# Substitutions in a minibinder against a Rap1a immunity protein domain

The target was a Rap1a immunity protein domain-containing protein from Methylobacter tundripaludum.

Target sequence: MKASKLILIATMLMPISVNAGFNAFINGQKLHDKSTAYKNGDIDNAELYDAGAYVYYVMGVVDATIGSGLFCPQNITSDQAANVVSKYLNEHPELWSSSAESLVKAALMKEWPCPK

Starting binder sequence: SKLKKILKEIKKLAKALKKKGLTKEEKLKIVQELARLIYTFFKEFEIEPPLEYIDFFIIAGAGNPDLITDEVVKAGLKLAKETEKAIEEALS

Predicted complex (target, then binder):
Amino acid sequence: MKASKLILIATMLMPISVNAGFNAFINGQKLHDKSTAYKNGDIDNAELYDAGAYVYYVMGVVDATIGSGLFCPQNITSDQAANVVSKYLNEHPELWSSSAESLVKAALMKEWPCPK
Amino acid sequence: SKLKKILKEIKKLAKALKKKGLTKEEKLKIVQELARLIYTFFKEFEIEPPLEYIDFFIIAGAGNPDLITDEVVKAGLKLAKETEKAIEEALS
Repeated sequence: MKASKLILIATMLMPISVNAGFNAFINGQKLHDKSTAYKNGDIDNAELYDAGAYVYYVMGVVDATIGSGLFCPQNITSDQAANVVSKYLNEHPELWSSSAESLVKAALMKEWPCPK
Repeated sequence: SKLKKILKEIKKLAKALKKKGLTKEEKLKIVQELARLIYTFFKEFEIEPPLEYIDFFIIAGAGNPDLITDEVVKAGLKLAKETEKAIEEALS
């Protein structure tokens, strides 16, 4: 009983101290903002940049994780991955404070689950 | 048709980009407009742009005239020509 309270206090204090170890450059909010540029059909110059940056971010996560067993696509294109991630972000605004990388992974895992 | 309008404007901008004596600022404006038209083509027709098109969109959208090197201009003209061919095939 006392050990579980000490663990809770330690984990609460440790996350506050250790949150400095969370080194994500961008979160879901920033990624979602760029994804809206990607989805626009009538694009301006700043949105051209953000649309391209969005696609490259998604491709980077795909490249880093393809073949790891995390997700199992049969065939994947940058556009398919970008659209899958955009849909996931739109469905989960409550998660946008999380790292963009984790949200991209979650979207890929949901769309292309691996067989057990 | 909308494809004919896009094709006409791409050809006009490509011709303008070939002119000698353009400043980097003038090249940037043409490159940006060209990039937006090419992007509109891909979105309107749900075609996936190859990676070099995405690279061109980023460079155009960055808005920095110093990035509009001769190699960028050459790439933009190449992409314009490839997009024109794709539109011409769709129209035939």

None of these binders was made or assayed, so all structures and effects on binding are computed predictions.

Design 1. R36N replaced an arginine in the binder's second helix that lay against target I43, D44 and L48 and hydrogen-bonded to target N45. The predicted effect was strongly negative, and the starting design was kept. The variant could not be placed reliably on the target. Asparagine probably lacked the reach to cover that patch while also supplying a polar tip.

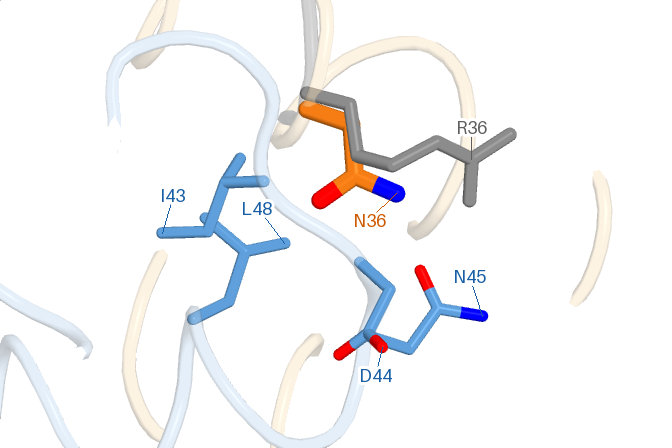
R36N, laid onto the earlier pose, with the old side chain in gray, the new one in orange and target I43, D44, N45 and L48 in blue. Dashes in these pictures mark polar contacts in a single prediction; the discussion ignores those that don't recur across predictions.

Design 2. I54L changed a residue in the binder's third helix that rested on target G52 and Y56. The predicted effect was positive, and this became the best design so far. The leucine kept target Y56 and exchanged G52 for V55 and M59. Branching farther from the backbone likely let it reach more of this hydrophobic surface.

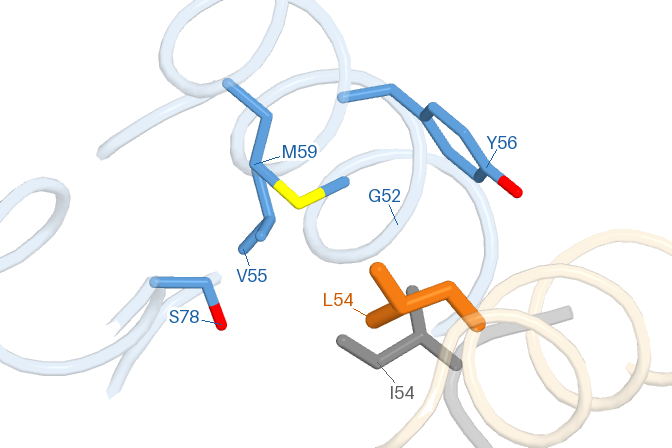
I54L with target G52, V55, Y56 and M59.

Design 3. In Y39E/E44M/I47K/D55Y, binder Y39 had packed against target Y38, I43 and L48 and hydrogen-bonded to the backbone of target K39. Binder D55 had a hydrogen bond to target Y56, while binder E44 only grazed target N40 and binder I47 had no lasting contact. The substitutions had a large negative predicted effect and were dropped. The binder moved to a different pose, with its E39 just brushing target N19 to F22 and the other new residues making no stable contact. Losing the anchors at positions 39 and 55 together may have released it.

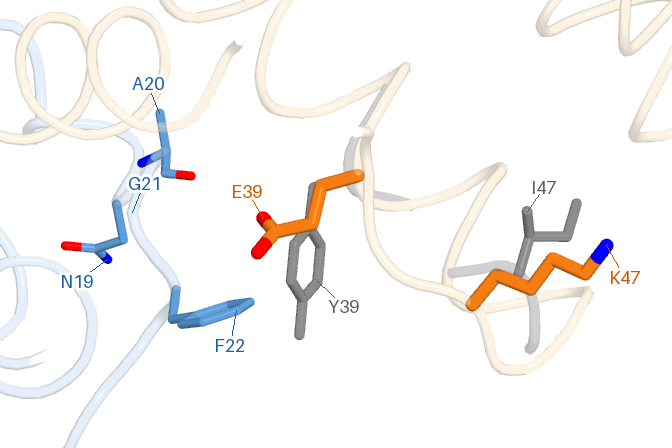
Y39E and I47K with target N19, A20, G21 and F22, the old binder laid onto the new pose.

Design 4. Y39F/E48S/I58L removed the hydroxyl from binder Y39 and altered two other contact residues. Binder E48, in a loop, had lain against target T77 and S78 and hydrogen-bonded to S78 and the D79 backbone. Binder I58, in the third helix, had packed on target Y49, G52 and Y56. The predicted effect was very negative, so design 2 stayed. No dependable pose emerged. Phenylalanine could not have made the tyrosine's hydrogen bond, but its share of the loss could not be separated from the others.

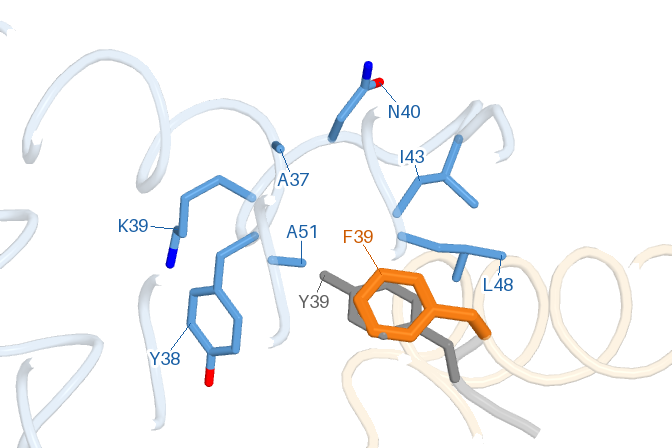
Y39F with target Y38, K39, I43 and L48.

Design 5. E48S/L51I/I58L repeated two of those substitutions and also changed binder L51, which touched target Y56 and M59 from the third helix. The result was a negative predicted effect, and nothing was carried forward. Binder S48 hydrogen-bonded to target D79, binder I51 touched only target M59, and binder L58 kept the isoleucine's partners. Binder R36 also slipped off target I43. Slightly poorer packing was a possible cause, though no single substitution could be blamed.

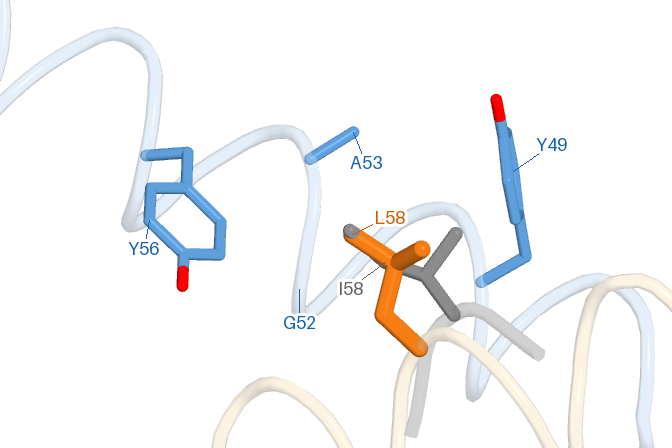
I58L with target Y49, G52, A53 and Y56.

Design 6. R36F/Y39M/E44A/D55L put nonpolar side chains at four binder positions. R36, Y39 and D55 had hydrogen-bonded to target N45, the K39 backbone and Y56 respectively, whereas binder E44 was peripheral. The predicted effect was heavily negative and the set was discarded. The model found no convincing placement, which suggested that hydrophobic contact could not stand in for all of those polar links.

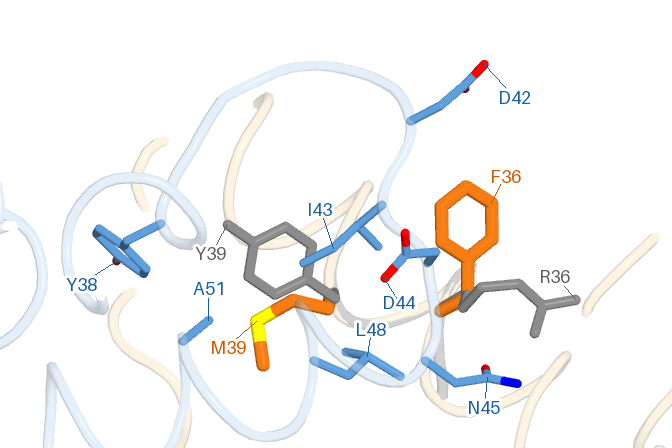
R36F and Y39M, laid onto the earlier pose, with target Y38, I43, D44, N45 and L48.

Design 7. A35G/P49A/E84I involved binder residues with little direct contact. A35 in the second helix grazed target L48, the loop residue P49 grazed target S78, and E84 in the fourth helix had no regular partner. Their predicted effect was negative, leaving design 2 in place. The backbone of binder A49 gained a hydrogen bond to target D79, and binder R36, Y39 and E48 added contacts with target N45, A51 and T77 respectively. These gains did not explain the result. Adding a glycine to a helix and removing a proline from a loop may have made the binder floppier.

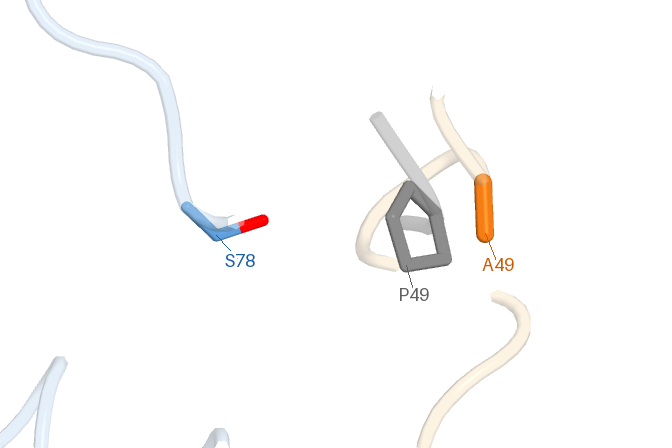
P49A with target S78.

Design 8. I58L was tried alone, at the position that sat against target Y49, G52 and Y56. Its predicted effect was strongly negative, and the isoleucine was retained. Leucine touched the same residues, so the contacts offered no explanation. A target glycine flanked by tyrosines may form a shallow hollow that fits the shape of isoleucine in particular. The exchange that had helped at binder position 54 did not transfer one helical turn along.

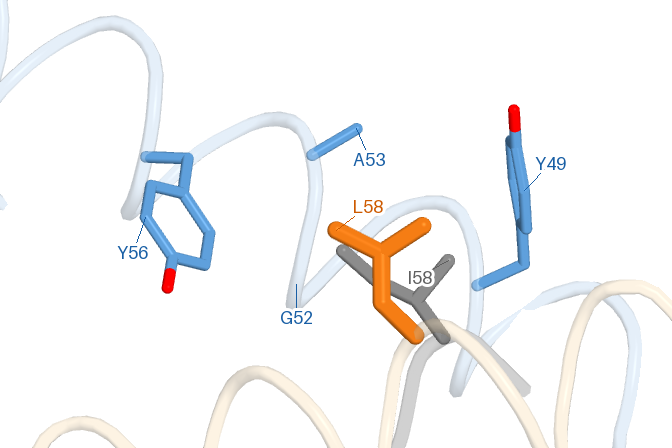
I58L with target Y49, G52, A53 and Y56.

Design 9. E46R/F57I/I58V/G61A mostly changed the binder's third helix. There F57 touched target L48, I58 occupied the site around target G52, and G61 lay close to target N45, A46, L48 and Y49. Binder E46, in the loop, skimmed target D79. A large negative effect was predicted, and none of the substitutions was kept. Binder R46 stayed marginal, I57 still touched target L48, and A61 met target L48 and Y49. However, binder V58 reached only target Y56, and binder A62 lost target Y49. Valine may have underfilled the site, or the new methyl at position 61 may have held the helix away.

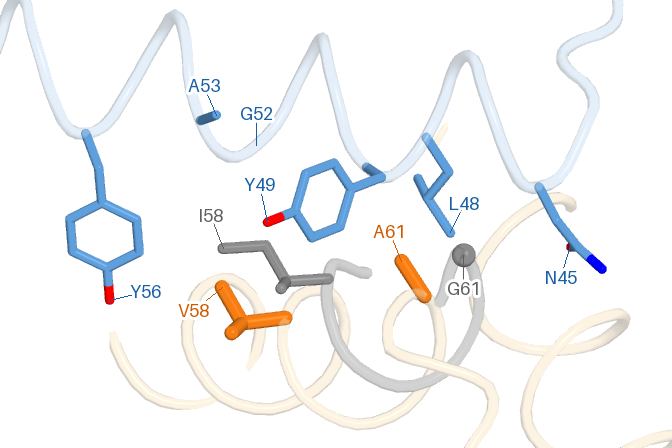
I58V and G61A with target L48, Y49, G52 and Y56.

Design 10. A35R/P49A/D55E enlarged binder A35 beside target L48, replaced binder P49 near target S78, and lengthened binder D55, the hydrogen-bond partner of target Y56. The predicted effect was sharply negative, and design 2 remained the best so far. The complex had no trustworthy pose. Arginine may have been too large for its space, or glutamate too long to preserve the bond.

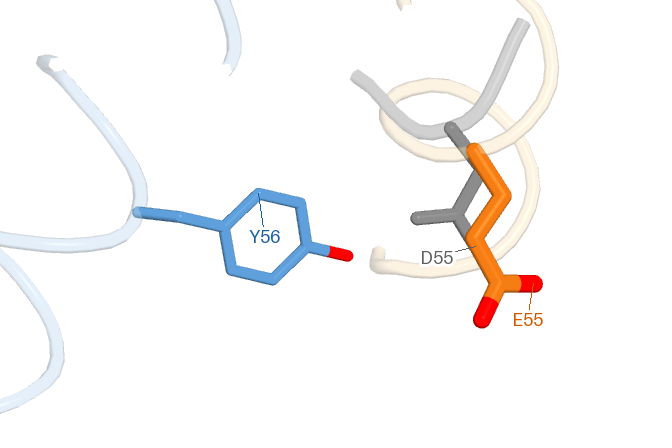
D55E, laid onto the earlier pose, with target Y56.

Design 11. A35W alone placed a bulky ring where binder A35 had made only light contact with target L48. This had a strongly negative predicted effect and was not adopted. No reliable binding arrangement was found. The alanine's slight contact probably reflected a narrow gap, with too little room for tryptophan.

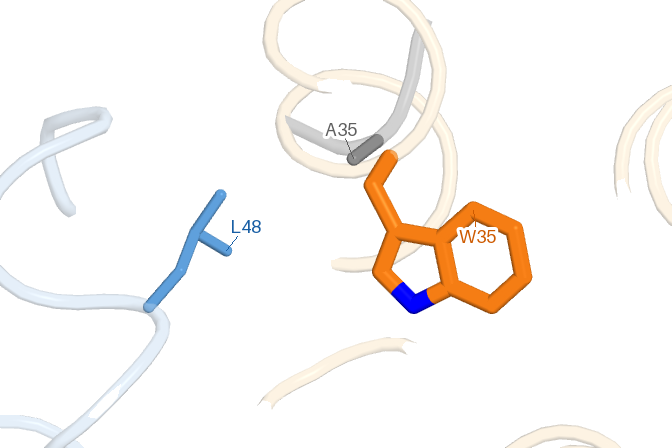
A35W with target L48.

Design 12. Y39V/K43R/L51M changed binder Y39, which spanned target Y38, I43 and L48, and binder L51, which lay on target Y56 and M59. It also changed binder K43 in the second helix, which ran along target Y38, K39 and N40 and hydrogen-bonded to N40. The predicted effect was again very negative, and the set was dropped. The pose was too uncertain to read. Valine, short and unable to hydrogen-bond through its side chain, was a plausible but unisolated cause.

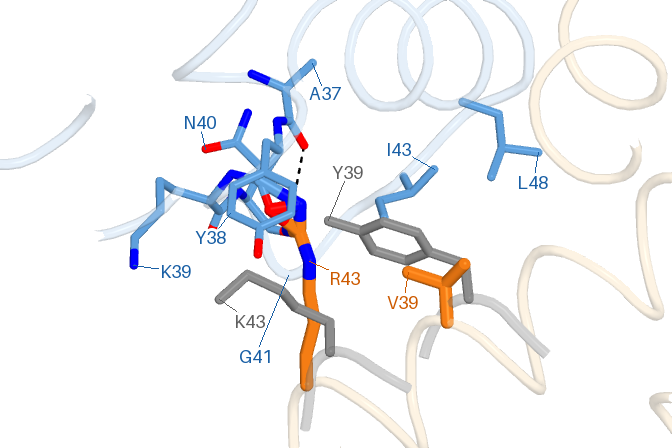
K43R and Y39V with target Y38, K39, N40, I43 and L48.

Design 13. Y39R/E46I/F57L replaced binder Y39 beside the target's K39 backbone, binder E46 at the fringe of target D79, and binder F57 on target L48. The predicted effect was about neutral, so design 2 was kept. Binder R39 hydrogen-bonded to the backbone of target A37, Y38, N40 and G41 and packed on target I43. Binder L57 touched target L48 and G52, binder I46 had no lasting contact, and binder R36 lost target I43 and D44. Position 39 evidently did not require a ring, perhaps because arginine could donate hydrogen bonds to the target backbone.

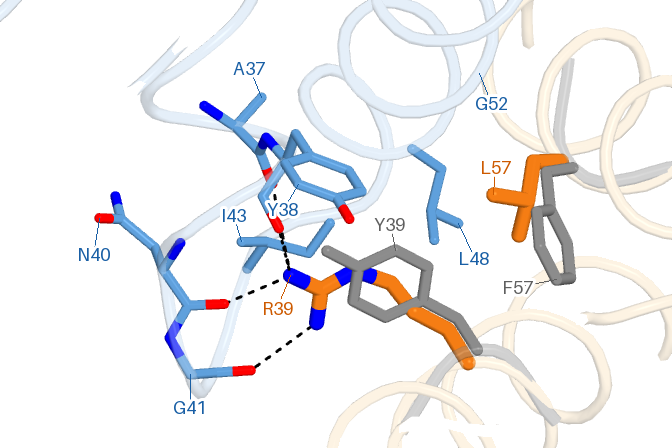
Y39R and F57L with target A37, Y38, N40, G41, I43, L48 and G52.

Design 14. Y39H/E46K/I47M/E48S altered binder Y39, on target Y38, K39, I43 and L48, and a run of loop residues. Binder E46 and I47 had little or no contact, while binder E48 engaged target T77, S78 and D79. The predicted effect was positive, and all four substitutions were carried forward. Binder H39 hydrogen-bonded to the backbone of target N40 and packed on target G41 and I43. Binder S48 hydrogen-bonded to target D79, and binder K46 and M47 made no stable contact. Binder A35 and K43 gained target L48 and G41 respectively, although binder R36 lost target I43. A compact donor at position 39 and less negative charge near target D79 may both have helped, but neither was isolated.

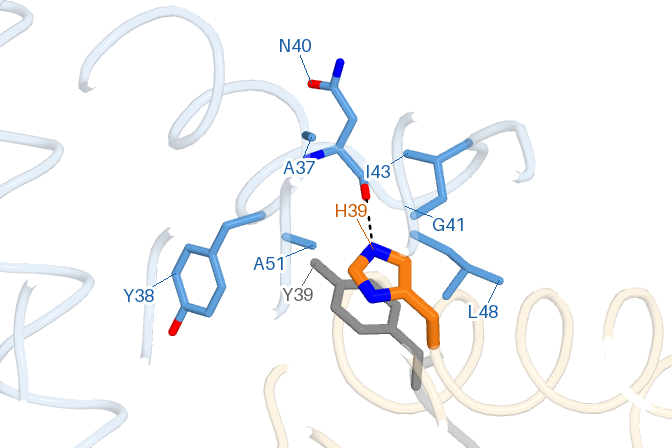
Y39H with target Y38, N40, G41, I43 and L48.

Design 15. K5R/A16E/L51I was built on design 14. Binder K5 and A16, in the first helix, had no regular contact with the target, and binder L51 now touched only target M59. With a positive predicted effect, this became the best design so far. Binder I51 still packed on target M59, and binder R5 and E16 stayed out of the interface, so the contacts did not account for the gain. A subtler change in fit or in helix stability was possible.

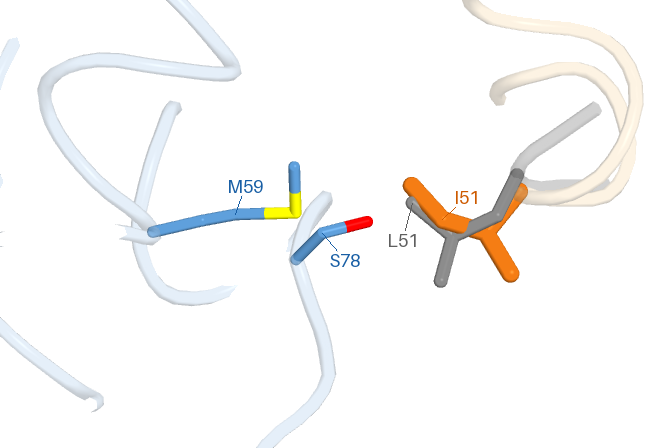
L51I with target M59 and S78.

Design 16. Q32N/A35S/I58V made three conservative changes. Binder Q32, in the second helix, had packed against and hydrogen-bonded to target N45. Binder A35 sat on target L48, and binder I58 on target Y49, G52 and Y56. The predicted effect was strongly negative, and design 15 stayed. The binder could not be positioned with confidence. Shortening two contact residues while putting a hydroxyl against a leucine may have loosened both helices.

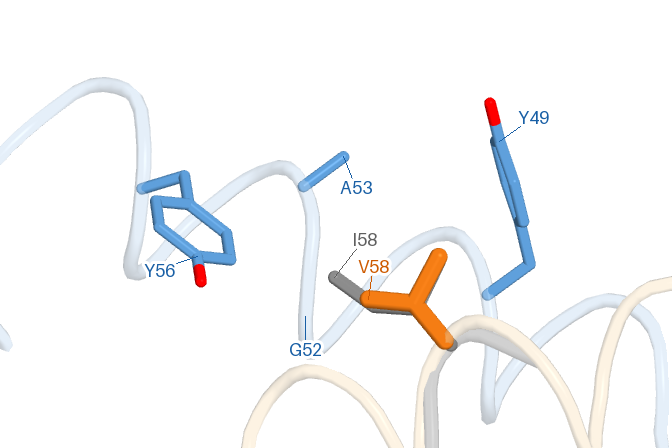
I58V, laid onto the earlier pose, with target Y49, G52, A53 and Y56.

Design 17. A35G/R36Y/L54D/A62I changed binder A35, on target L48, and binder R36, on target D44, N45 and L48. It also changed binder L54, on target V55 and Y56, and binder A62, on target Y49. The set was rejected after a large negative predicted effect. It gave no credible pose. An aspartate facing a hydrophobic patch was one likely cost, as was the loss of the arginine.

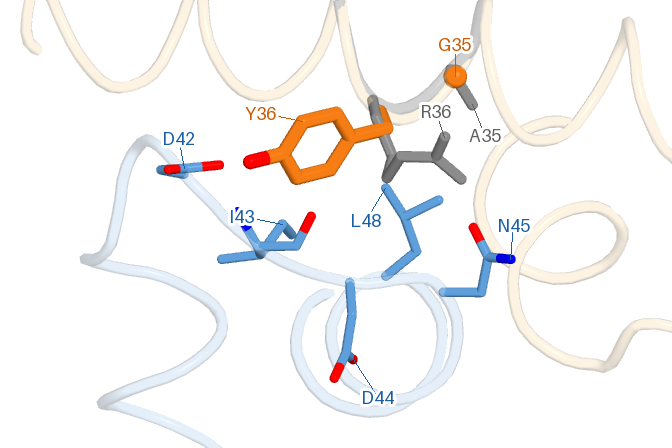
R36Y and A35G, laid onto the earlier pose, with target I43, D44, N45 and L48.

Design 18. R36L/S48F/F57N/I58Q made two polar binder positions nonpolar and two nonpolar ones polar. Binder R36 had hydrogen-bonded to target N45, and binder S48 to target Y38 and D79. Binder F57 only grazed target L48 and Y49, while binder I58 packed on target Y49, G52 and Y56. The predicted effect was severely negative, and nothing was kept. No pose was well supported, probably because the chemistry was mismatched at several sites at once.

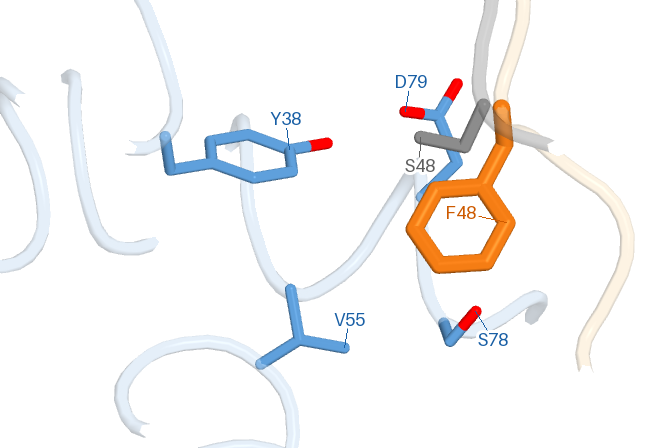
S48F, laid onto the earlier pose, with target Y38, V55, S78 and D79.

Design 19. In R36K/K43H/S48L/L54G, binder R36 had contacted target D44, N45 and L48, and binder K43 target Y38 and G41. Binder S48 had bonded to target Y38 and D79, and binder L54 had covered target V55 and Y56. The predicted effect was strongly negative, so design 15 stood. Binder K36 kept the arginine's contacts, H43 bonded to the backbone of target K39 and G41, and binder L48 packed on target Y38, V55, S78 and D79. Binder G54 hardly reached target Y56. Binder I51 shifted from target M59 to Y56, and binder H39 lost a contact with target L48. New polar contacts elsewhere did not compensate, and the missing leucine at position 54 was a likely contributor.

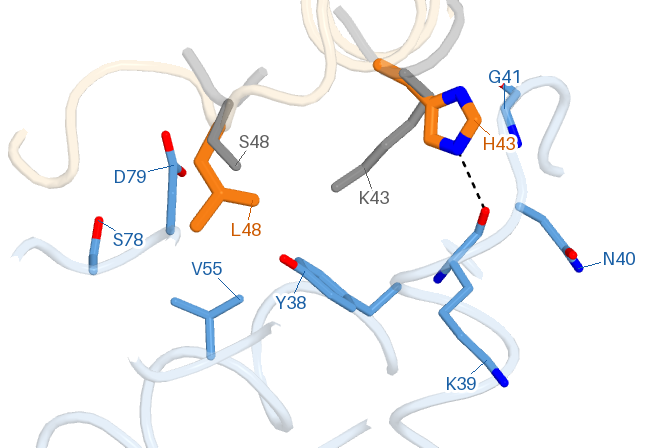
K43H and S48L with target Y38, K39, N40, G41, V55, S78 and D79.

The best design overall was design 15, carrying K5R/A16E/Y39H/E46K/I47M/E48S/L51I/I54L. Relative to the start, the predicted effect was strongly positive, and the interface was modelled with confidence.

Final binder sequence: SKLKRILKEIKKLAKELKKKGLTKEEKLKIVQELARLIHTFFKEFKMSPPIEYLDFFIIAGAGNPDLITDEVVKAGLKLAKETEKAIEEALS

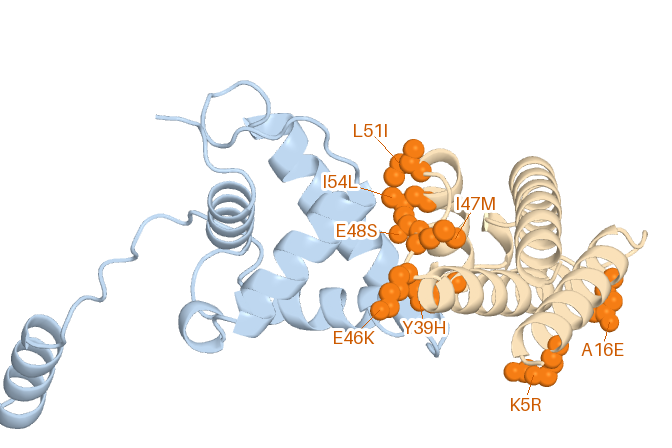
The final complex, with the target in pale blue, the binder in pale orange and the side chains that differ from the start as orange spheres.

The predictions favored closely fitted hydrophobic side chains on the binder's third helix, facing target Y49, G52, V55, Y56 and M59. The clearest preferences were leucine at binder position 54 and isoleucine at 58, each shown by a single substitution. Binder I51 and A62 flanked them, and binder D55 hydrogen-bonded to target Y56.

On the second helix, the predictions favored a small alanine at binder position 35 against target L48, and long polar side chains, Q32 and R36, reaching target N45. Binder position 39 appeared to need a hydrogen-bond donor for the target backbone around N40 that could also pack on target I43. Histidine served in the best design, and tyrosine and arginine were compatible. Binder T40 and K43 added backbone bonds to target G41 and Y38, and the small polar S48 in the binder's loop linked target Y38 and D79.

The predictions argued most directly against bulk at binder position 35, shortening R36 and reshaping I58. Less certainly, since other substitutions came along, they disfavored nonpolar or acidic residues at position 39, replacing D55, and glycine or aspartate at 54.